Swaps in a nanobody designed against a RidA family protein

The target was a RidA family protein from Pseudomonadota, and the sequence used may represent just one domain of it. The site lay mainly on two helical stretches and the loops beside them, offering small side chains, histidines and several acidic groups. The binder was a 119-residue nanobody (VHH). All structures and outcomes here came from a structure prediction model, not from measurement, and real binding may differ.

Target sequence: MSTAATAQGTLLFVAGQVPMRAGKPNGEDITTQTHAVIDMIRNILVRHGCSLSDIVKTTIWLTDARDYPAFNSAYAAHFCTDAPARSTVISQLIAPVKIEMEAIAVLPNSP

Starting nanobody: QVQLVESGGGLVQAGGSLRLSCTASGRFSGFYYTAWFRQAPGKEREFLATVSESSGSTYYMDSVKGRFTISRDKGKNTVYLQMDSLKPEDTAVYYCTAPSRSDIGVVYWGQGTQVTVSS

Predicted structure:
């Protein structure tokens, strides 16, 4: 499922999230920061009547390629079935964190 | 291969406490993290808390922060979830998860332990 995803309906674009809390990184390492940023995205989705299972696309920016195995292991716990299409790339980030993540979801149909 | 076993679930009155355990067995080179998830009937599995193996850093979802505490006993390959001030909304099957550092892309899950909080 990760090679392509199709969807129809109203799109929700979740702006890039960074794992910050009270002006500091929320987690000392990539593992903790990955769990944190995904939970931040989930909280946004809940406010729009969605859940992580409604995501069809994610984009991830990492600052260090050596973090990829630990990042991927933390990410996988949240997307174990029907994972969204994903792009993961290396980039410098504006915030002093190890990861930034954005998502596109499709709102569930209402009766 | 790694096996995770949760224990410590049960029935408790609202306001009470339970301590869940997640014990790892088998051959592994350490975990990246241990995390707790839960699933209530008819709902999707949701993340609760995690502890990093390397840094000891923790993260909690907001609804459990201050009530739940995750901790690790390295000597027993066991991670605990102390749950205090339990509410009926906490009723769910609780799962632990931990990926081995050697098993890239593989996430291990336990079988789950039931927690029921009566009003």
């Amino acid at each position: 499922m990760s090679t392509a995803a199709t969807a129809q309906g109203t799109l929700l674009f979740v702006a890039g999230q960074v794992p910050m809390r009270a002006g500091k990184p929320n987690g000392e390492d990539i593992t903790t920061q990955t769990h944190a940023v995904i939970d931040m995205i989930r909280n946004i989705l809940v406010r729009h009547g969605c859940s992580l299972s409604d995501i069809v696309k994610t984009t991830i920016w990492l600052t260090d390629a050596r973090d990829y195995p630990a990042f991927n292991s933390a990410y996988a716990a949240h997307f174990c079935t029907d994972a969204p299409a994903r792009s993961t790339v290396i980039s410098q980030l504006i915030a002093p964190v190890k990861i930034e993540m954005e998502a596109i979801a499709v709102l569930p149909n209402s009766p | 291969q790694v096996q995770l076993v949760e224990s410590g679930g049960g029935l408790v009155q609202a306001g009470g406490s339970l301590r869940l355990s997640c014990t790892a067995s088998g051959r592994f080179s350490g975990f990246y993290y241990t995390a707790w998830f839960r699933q209530a009937p008819g709902k999707e599995r949701e993340f609760l808390a995690t502890v990093s193996e390397s840094s000891g850093s923790t993260y909690y979802m907001d609804s459990v922060k201050g009530r739940f505490t995750i901790s690790r006993d390295k000597g027993k390959n066991t991670v605990y979830l102390q749950m205090d001030s339990l509410k009926p909304e906490d009723t769910a099957v609780y799962y632990c998860t931990a990926p081995s550092r050697s098993d890239i892309g593989v996430v291990y899950w336990g079988q789950g332990t039931q927690v029921t909080v009566s009003s």

Residues were numbered sequentially along each chain, not by an antibody scheme. In the starting model, CDR2 lay against the target's N26–D29 loop and the helix from T31 to D39. CDR1 and CDR3 met the helix from P69 to H78, and the framework added contacts of its own. Each step changed the nanobody and was compared with the parent sequence, the best design up to that point.

Step 1. Y32T replaced a CDR1 tyrosine that rested on the target's P69, A70 and S73. The variant ranked lower and was dropped. The threonine found no lasting contact. Small gains elsewhere came with the loss of the hydrogen bond from the binder's S54 to the target's D29. A broad ring probably covered this patch of small residues in a way that a short side chain could not.

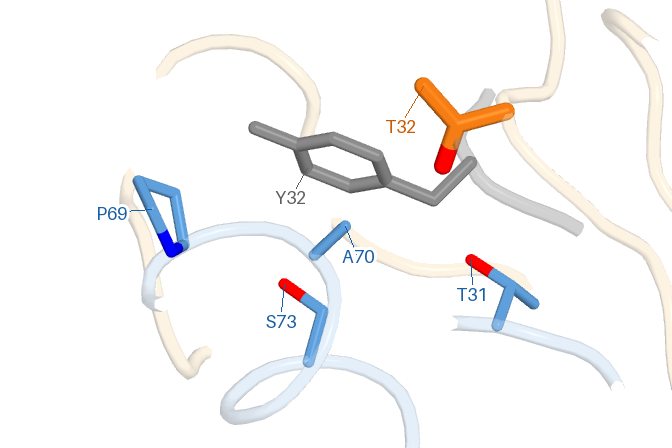
Y32T beside the target's T31, P69, A70 and S73, with the old side chain in gray, the new one in orange and target residues in blue. These views use one predicted model apiece and draw its polar contacts as dashes; the discussion ignores those that don't recur across predictions.

Step 2. S57H/T58S altered two neighbors in CDR2. S57 had hydrogen-bonded to the backbone of the target's E28 and lay against E28 and T32, while T58 only grazed that same T32. The predicted loss was large, and the parent was kept. The model could no longer place the nanobody with confidence. Histidine may have been too bulky for the serine's position, but the two swaps could not be separated.

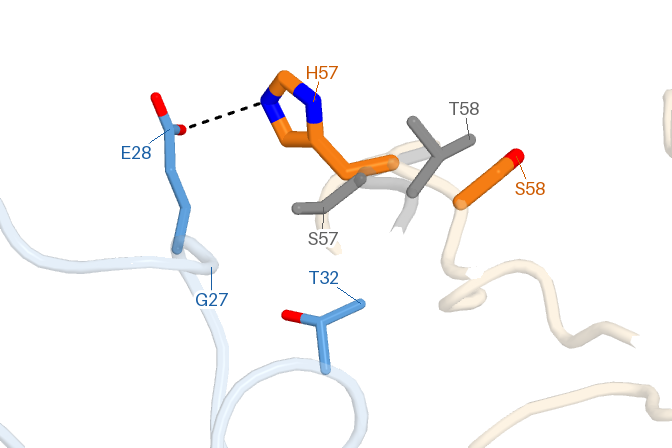
S57H/T58S with the target's G27, E28 and T32.

Step 3. Y33G/S55K changed CDR1 and CDR2 together. Y33 had lain against the target's T31, H35, S73 and A74, with a hydrogen bond to the S73 backbone. S55 had touched and hydrogen-bonded to the target's D29. Computed binding went up, and this design became the parent sequence. G33 had no stable contact, while K55 rested on the target's E28. The binder's S52 now reached the target's T31, S57 hydrogen-bonded to T32, and Y59 met H35. Removing the ring may have let CDR2 settle closer, and lysine may have suited the acidic loop, although no salt bridge appeared. Neither swap could be credited alone.

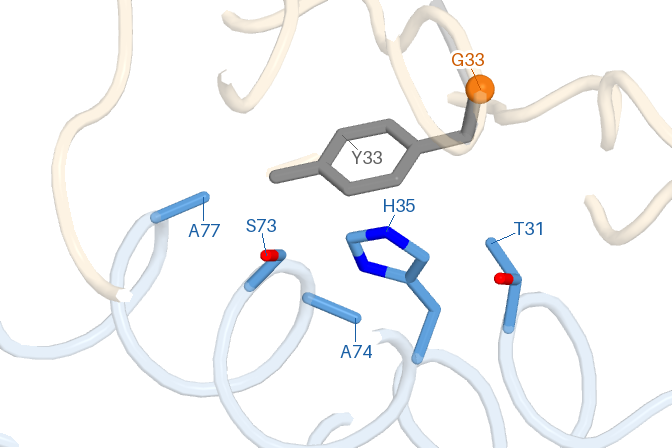
Y33G with the target's T31, H35, S73, A74 and A77.

Step 4. S100D put an acid in CDR3, where the serine had only brushed the target's S73. This swap was expected to hurt and was not retained. The aspartate brushed S73 just as lightly, so the contacts did not explain the result.

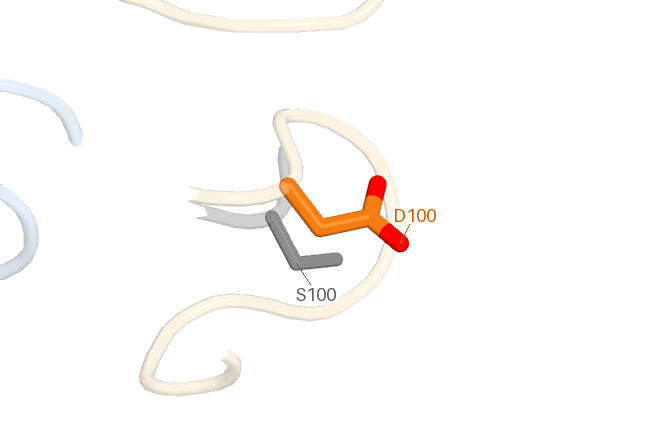
S100D, with no target residue near enough to be drawn.

Step 5. I104P replaced a CDR3 isoleucine that sat against the target's P69 and N72. The design ranked higher, and P104 was carried forward. The proline kept only a glancing contact with N72, so added packing could not account for the gain. Proline restricts the backbone, and it may have steadied the loop in a useful shape.

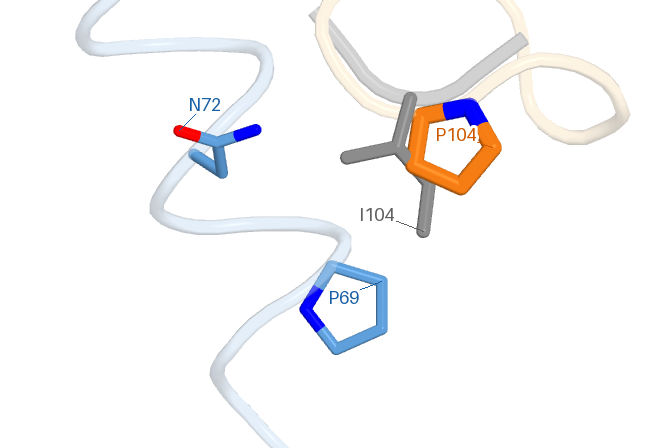
I104P with the target's P69 and N72.

Step 6. P104Y exchanged that proline, with its faint touch on the target's N72, for a large aromatic residue. Computed binding went down, and the proline stayed. The tyrosine did reach the target's Y68. However, both isoleucine and tyrosine made more contact than proline and ranked below it, suggesting that loop shape mattered more here than contact.

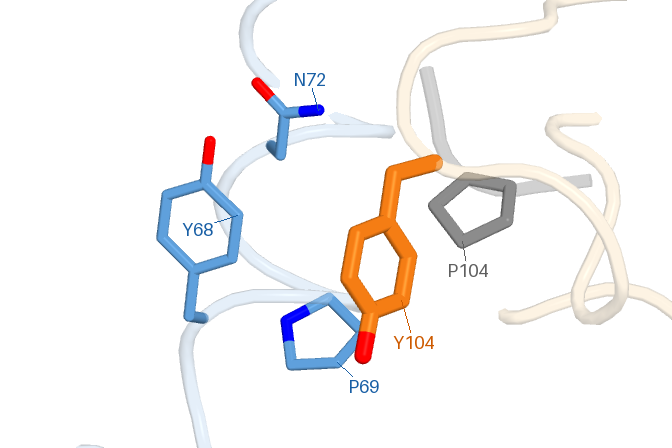
P104Y with the target's Y68, P69 and N72.

Step 7. S57A/P99F combined a CDR2 swap with one in CDR3. S57 had been hydrogen-bonded to the target's T32 and E28 backbone, lying against both residues, and P99 had rested on the target's S73. The pair ranked far lower and was discarded. A57 kept only its contact with E28, while F99 touched S73 and A74. Losing the serine's hydrogen bonds was a plausible cause, though the bulkier residue at 99 may have contributed.

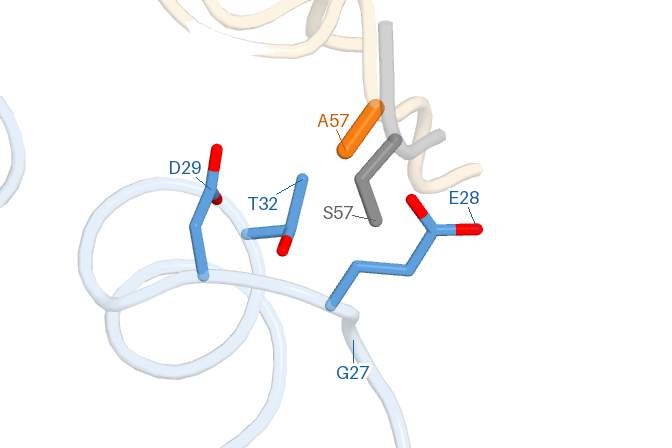
S57A with the target's G27, E28, D29 and T32.

Step 8. S52F/P99R enlarged two small residues. In CDR2, S52 had hydrogen-bonded to the target's D29 and touched T31; in CDR3, P99 had lain on the target's S73. The result was a large predicted loss, leaving the parent unchanged. No reliable binding arrangement emerged. Either side chain might have crowded the interface, and this step could not tell which.

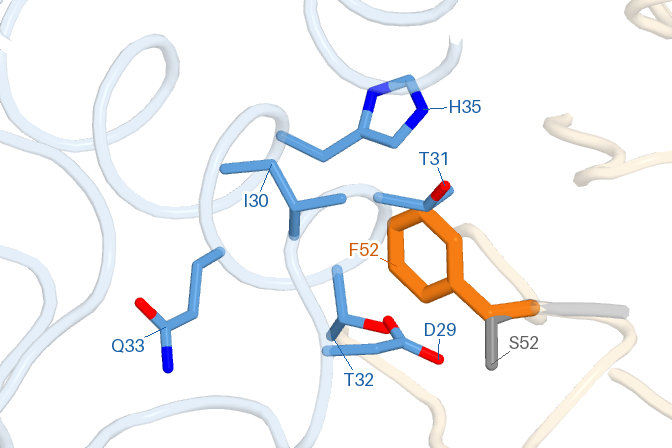
S52F, with the variant laid onto the earlier design's pose, beside the target's D29, I30, T31, T32, Q33 and H35.

Step 9. S57N changed only the CDR2 serine that linked the target's E28 backbone and T32. It ranked lower, so serine remained. The asparagine still touched E28, but it hydrogen-bonded to D29 instead of the serine's partners. The binder's Y59 gained a contact with the target's T32, while S54 lost its bond to D29 and K55 left E28. Together with the histidine and alanine variants, this suggested that the position needed a short hydroxyl side chain, and that polarity alone was not enough.

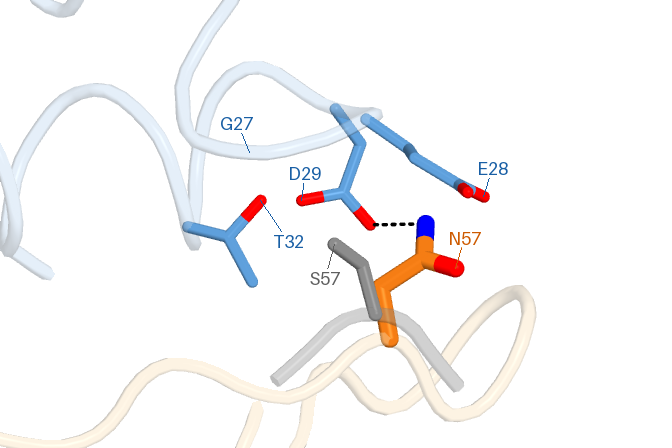
S57N with the target's G27, E28, D29 and T32.

Step 10. S54L replaced a CDR2 serine that hydrogen-bonded to the target's D29. Computed binding fell sharply, and the swap was set aside. The leucine made no persistent contact, and the binder's K55 again lost hold of the target's E28. A hydrocarbon side chain cannot donate a hydrogen bond to a carboxylate, which probably made it a poor partner for this acidic loop.

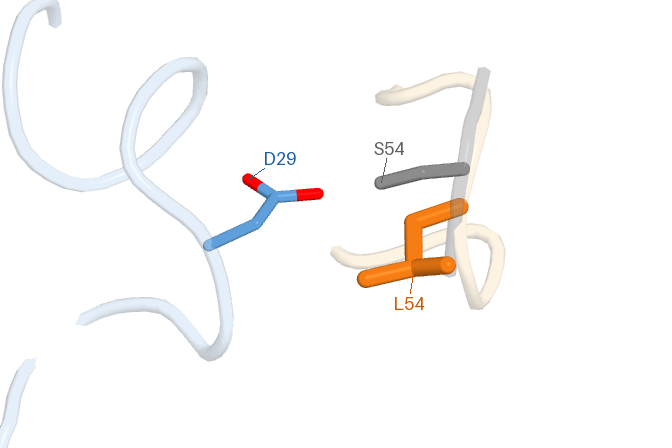
S54L with the target's D29.

Step 11. Y59S shortened a CDR2 tyrosine that lay across the target's N26, A36 and D39 and hydrogen-bonded to D39. This was expected to hurt considerably, and the tyrosine was kept. The serine only skimmed the target's N26, T32 and A36. New contacts from the binder's F47 to the target's D39, and from K65 to R21, did not compensate. Serine still had a hydroxyl, but it apparently lacked both the reach to bond with D39 and the surface to cover the helix.

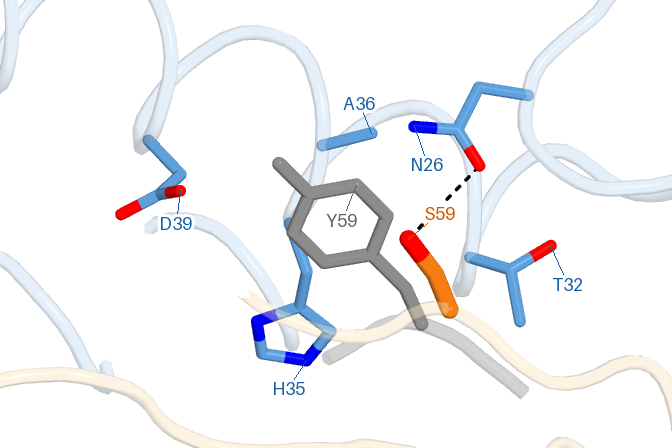
Y59S with the target's N26, T32, H35, A36 and D39.

Step 12. K55S/P99R restored the original serine in CDR2 and placed arginine in CDR3. K55 had rested on the target's E28, and P99 on its S73. The variant ranked far below the parent and was abandoned. Its position on the target was uncertain. Since S55 had been compatible with a defined interface in the starting design, suspicion fell on R99, which also featured in step 8. That remained an inference, because P99R was never tested alone.

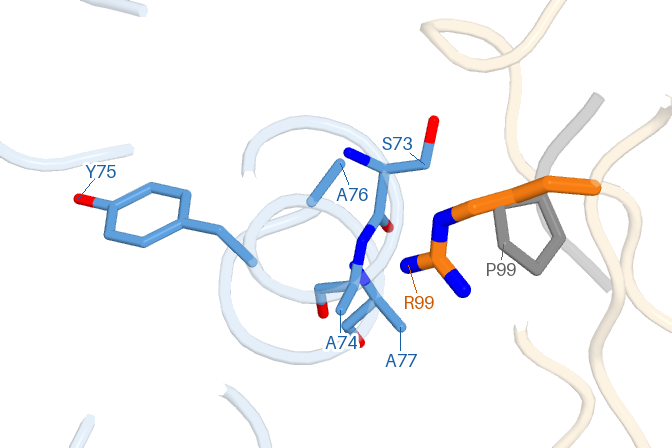
P99R, with the variant laid onto the earlier design's pose, beside the target's S73, A74, Y75, A76 and A77.

Step 13. Y32R put a long, charged side chain in place of the CDR1 ring covering the target's P69, A70 and S73. A large predicted loss followed, and Y32 stayed. The arginine held no steady contact. Despite small gains elsewhere, the binder's S52 and S54 both lost their bonds to the target's D29, and S52 also left T31. Neither threonine nor arginine had replaced the ring on this uncharged patch, and both disturbed CDR2, so Y32 may have helped seat the whole nanobody.

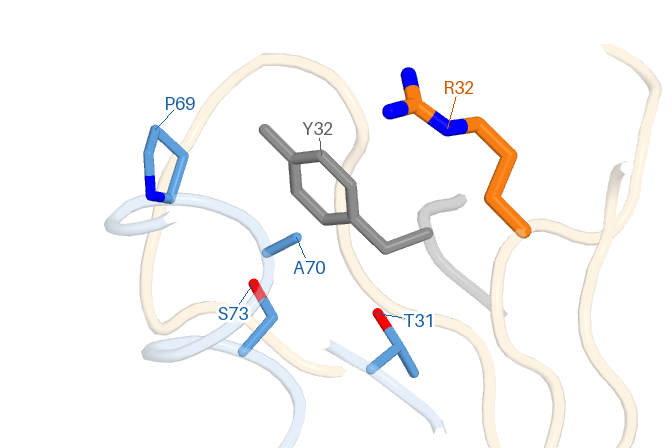
Y32R with the target's T31, P69, A70 and S73.

Step 14. T50V exchanged a hydroxyl for a methyl group at a CDR2 position lying against the target's T32 and H35. It brought a predicted gain and entered the parent sequence. The valine touched the same two residues. The threonine had shown no hydrogen bond to the target, so a nonpolar group of similar shape probably filled the space with less cost for shedding water.

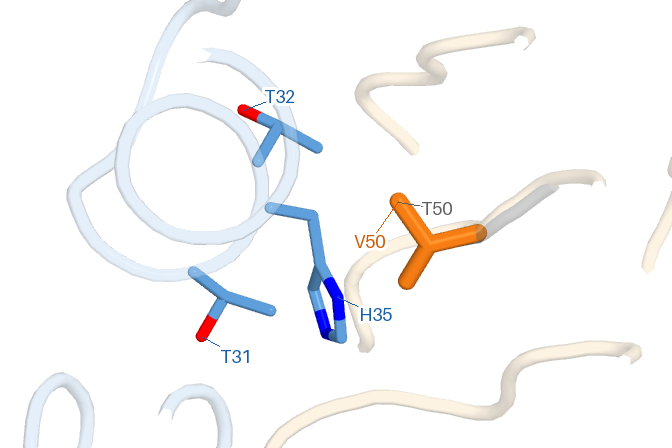
T50V with the target's T31, T32 and H35.

Step 15. S52H/Y59F changed two CDR2 hydrogen-bond donors. S52 had bonded to the target's D29 and touched T31, while Y59 had bonded to D39 and covered N26, H35 and A36. Computed binding dropped steeply, and neither swap was adopted. The model gave no dependable placement. Phenylalanine lacks the hydroxyl for D39, and histidine may have been too large beside D29, but their separate effects were unknown.

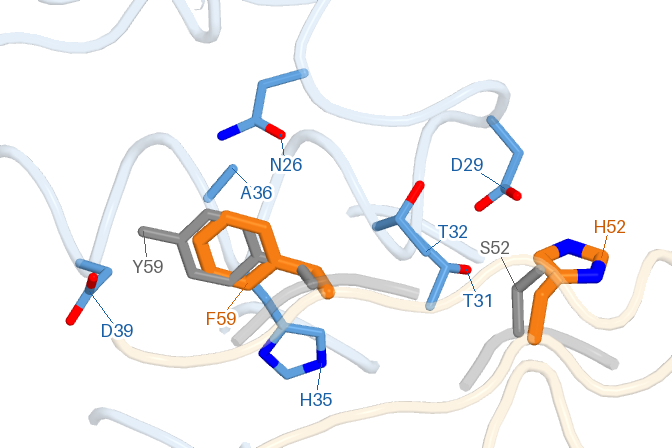
Y59F and S52H with the target's N26, D29, T31, T32, H35, A36 and D39.

Step 16. S52Y changed only the CDR2 serine beside the target's D29 and T31. It ranked far lower and was not carried forward. Again the nanobody could not be confidently positioned. This time the loss traced to position 52 alone. All the variants with a ring there, whether phenylalanine, histidine or tyrosine, had lost a defined arrangement, consistent with a space that admitted only a small residue.

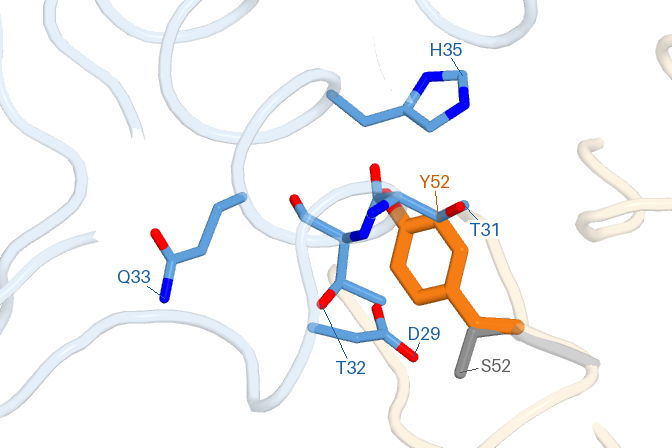
S52Y, with the variant laid onto the earlier design's pose, beside the target's D29, T31, T32, Q33 and H35.

The best design overall came from step 14 and carried Y33G/T50V/S55K/I104P. It ranked far higher than the starting nanobody, and its interface was predicted with confidence.

Final nanobody: QVQLVESGGGLVQAGGSLRLSCTASGRFSGFYGTAWFRQAPGKEREFLAVVSESKGSTYYMDSVKGRFTISRDKGKNTVYLQMDSLKPEDTAVYYCTAPSRSDPGVVYWGQGTQVTVSS

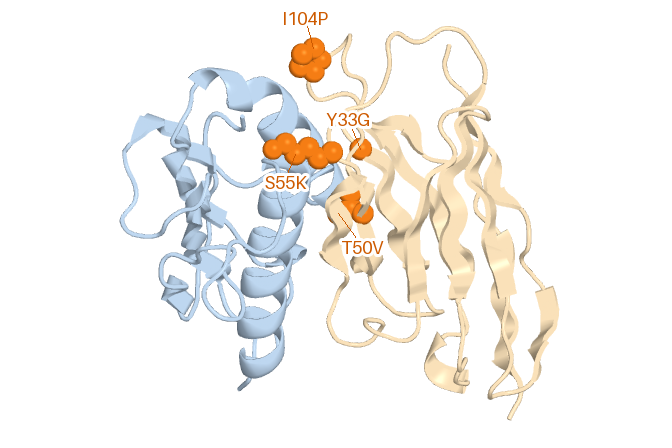
The whole final complex, with the target in pale blue, the binder in pale orange and side chains that differ from the start as orange spheres.

On this target, the predictions favored small hydroxyl side chains facing the acidic loop: the binder's S52 and S54 at the target's D29, and S57 at the E28 backbone and T32. They favored tyrosine at binder position 32, over the target's P69, A70 and S73, and at 59, spanning the other helix to bond with D39. Nonpolar valine suited position 50, against the target's T32 and H35, and proline suited 104 despite little contact. G33 and K55 were favored as a pair. The framework's F37, F47 and W109 covered the target's H35, A77, H78 and C80, and its E44 bonded to the target's S51 and S53, though none of these was varied.

The predictions argued against rings at binder position 52, leucine at 54, asparagine at 57, aspartate at 100, and giving up either interface tyrosine. Larger residues at 99 also fared badly, though only in paired swaps. New contacts alone did not ensure a predicted gain, and every retained step preserved the hydrogen bonds of S52, S54 and S57 and the packing of Y32 and Y59.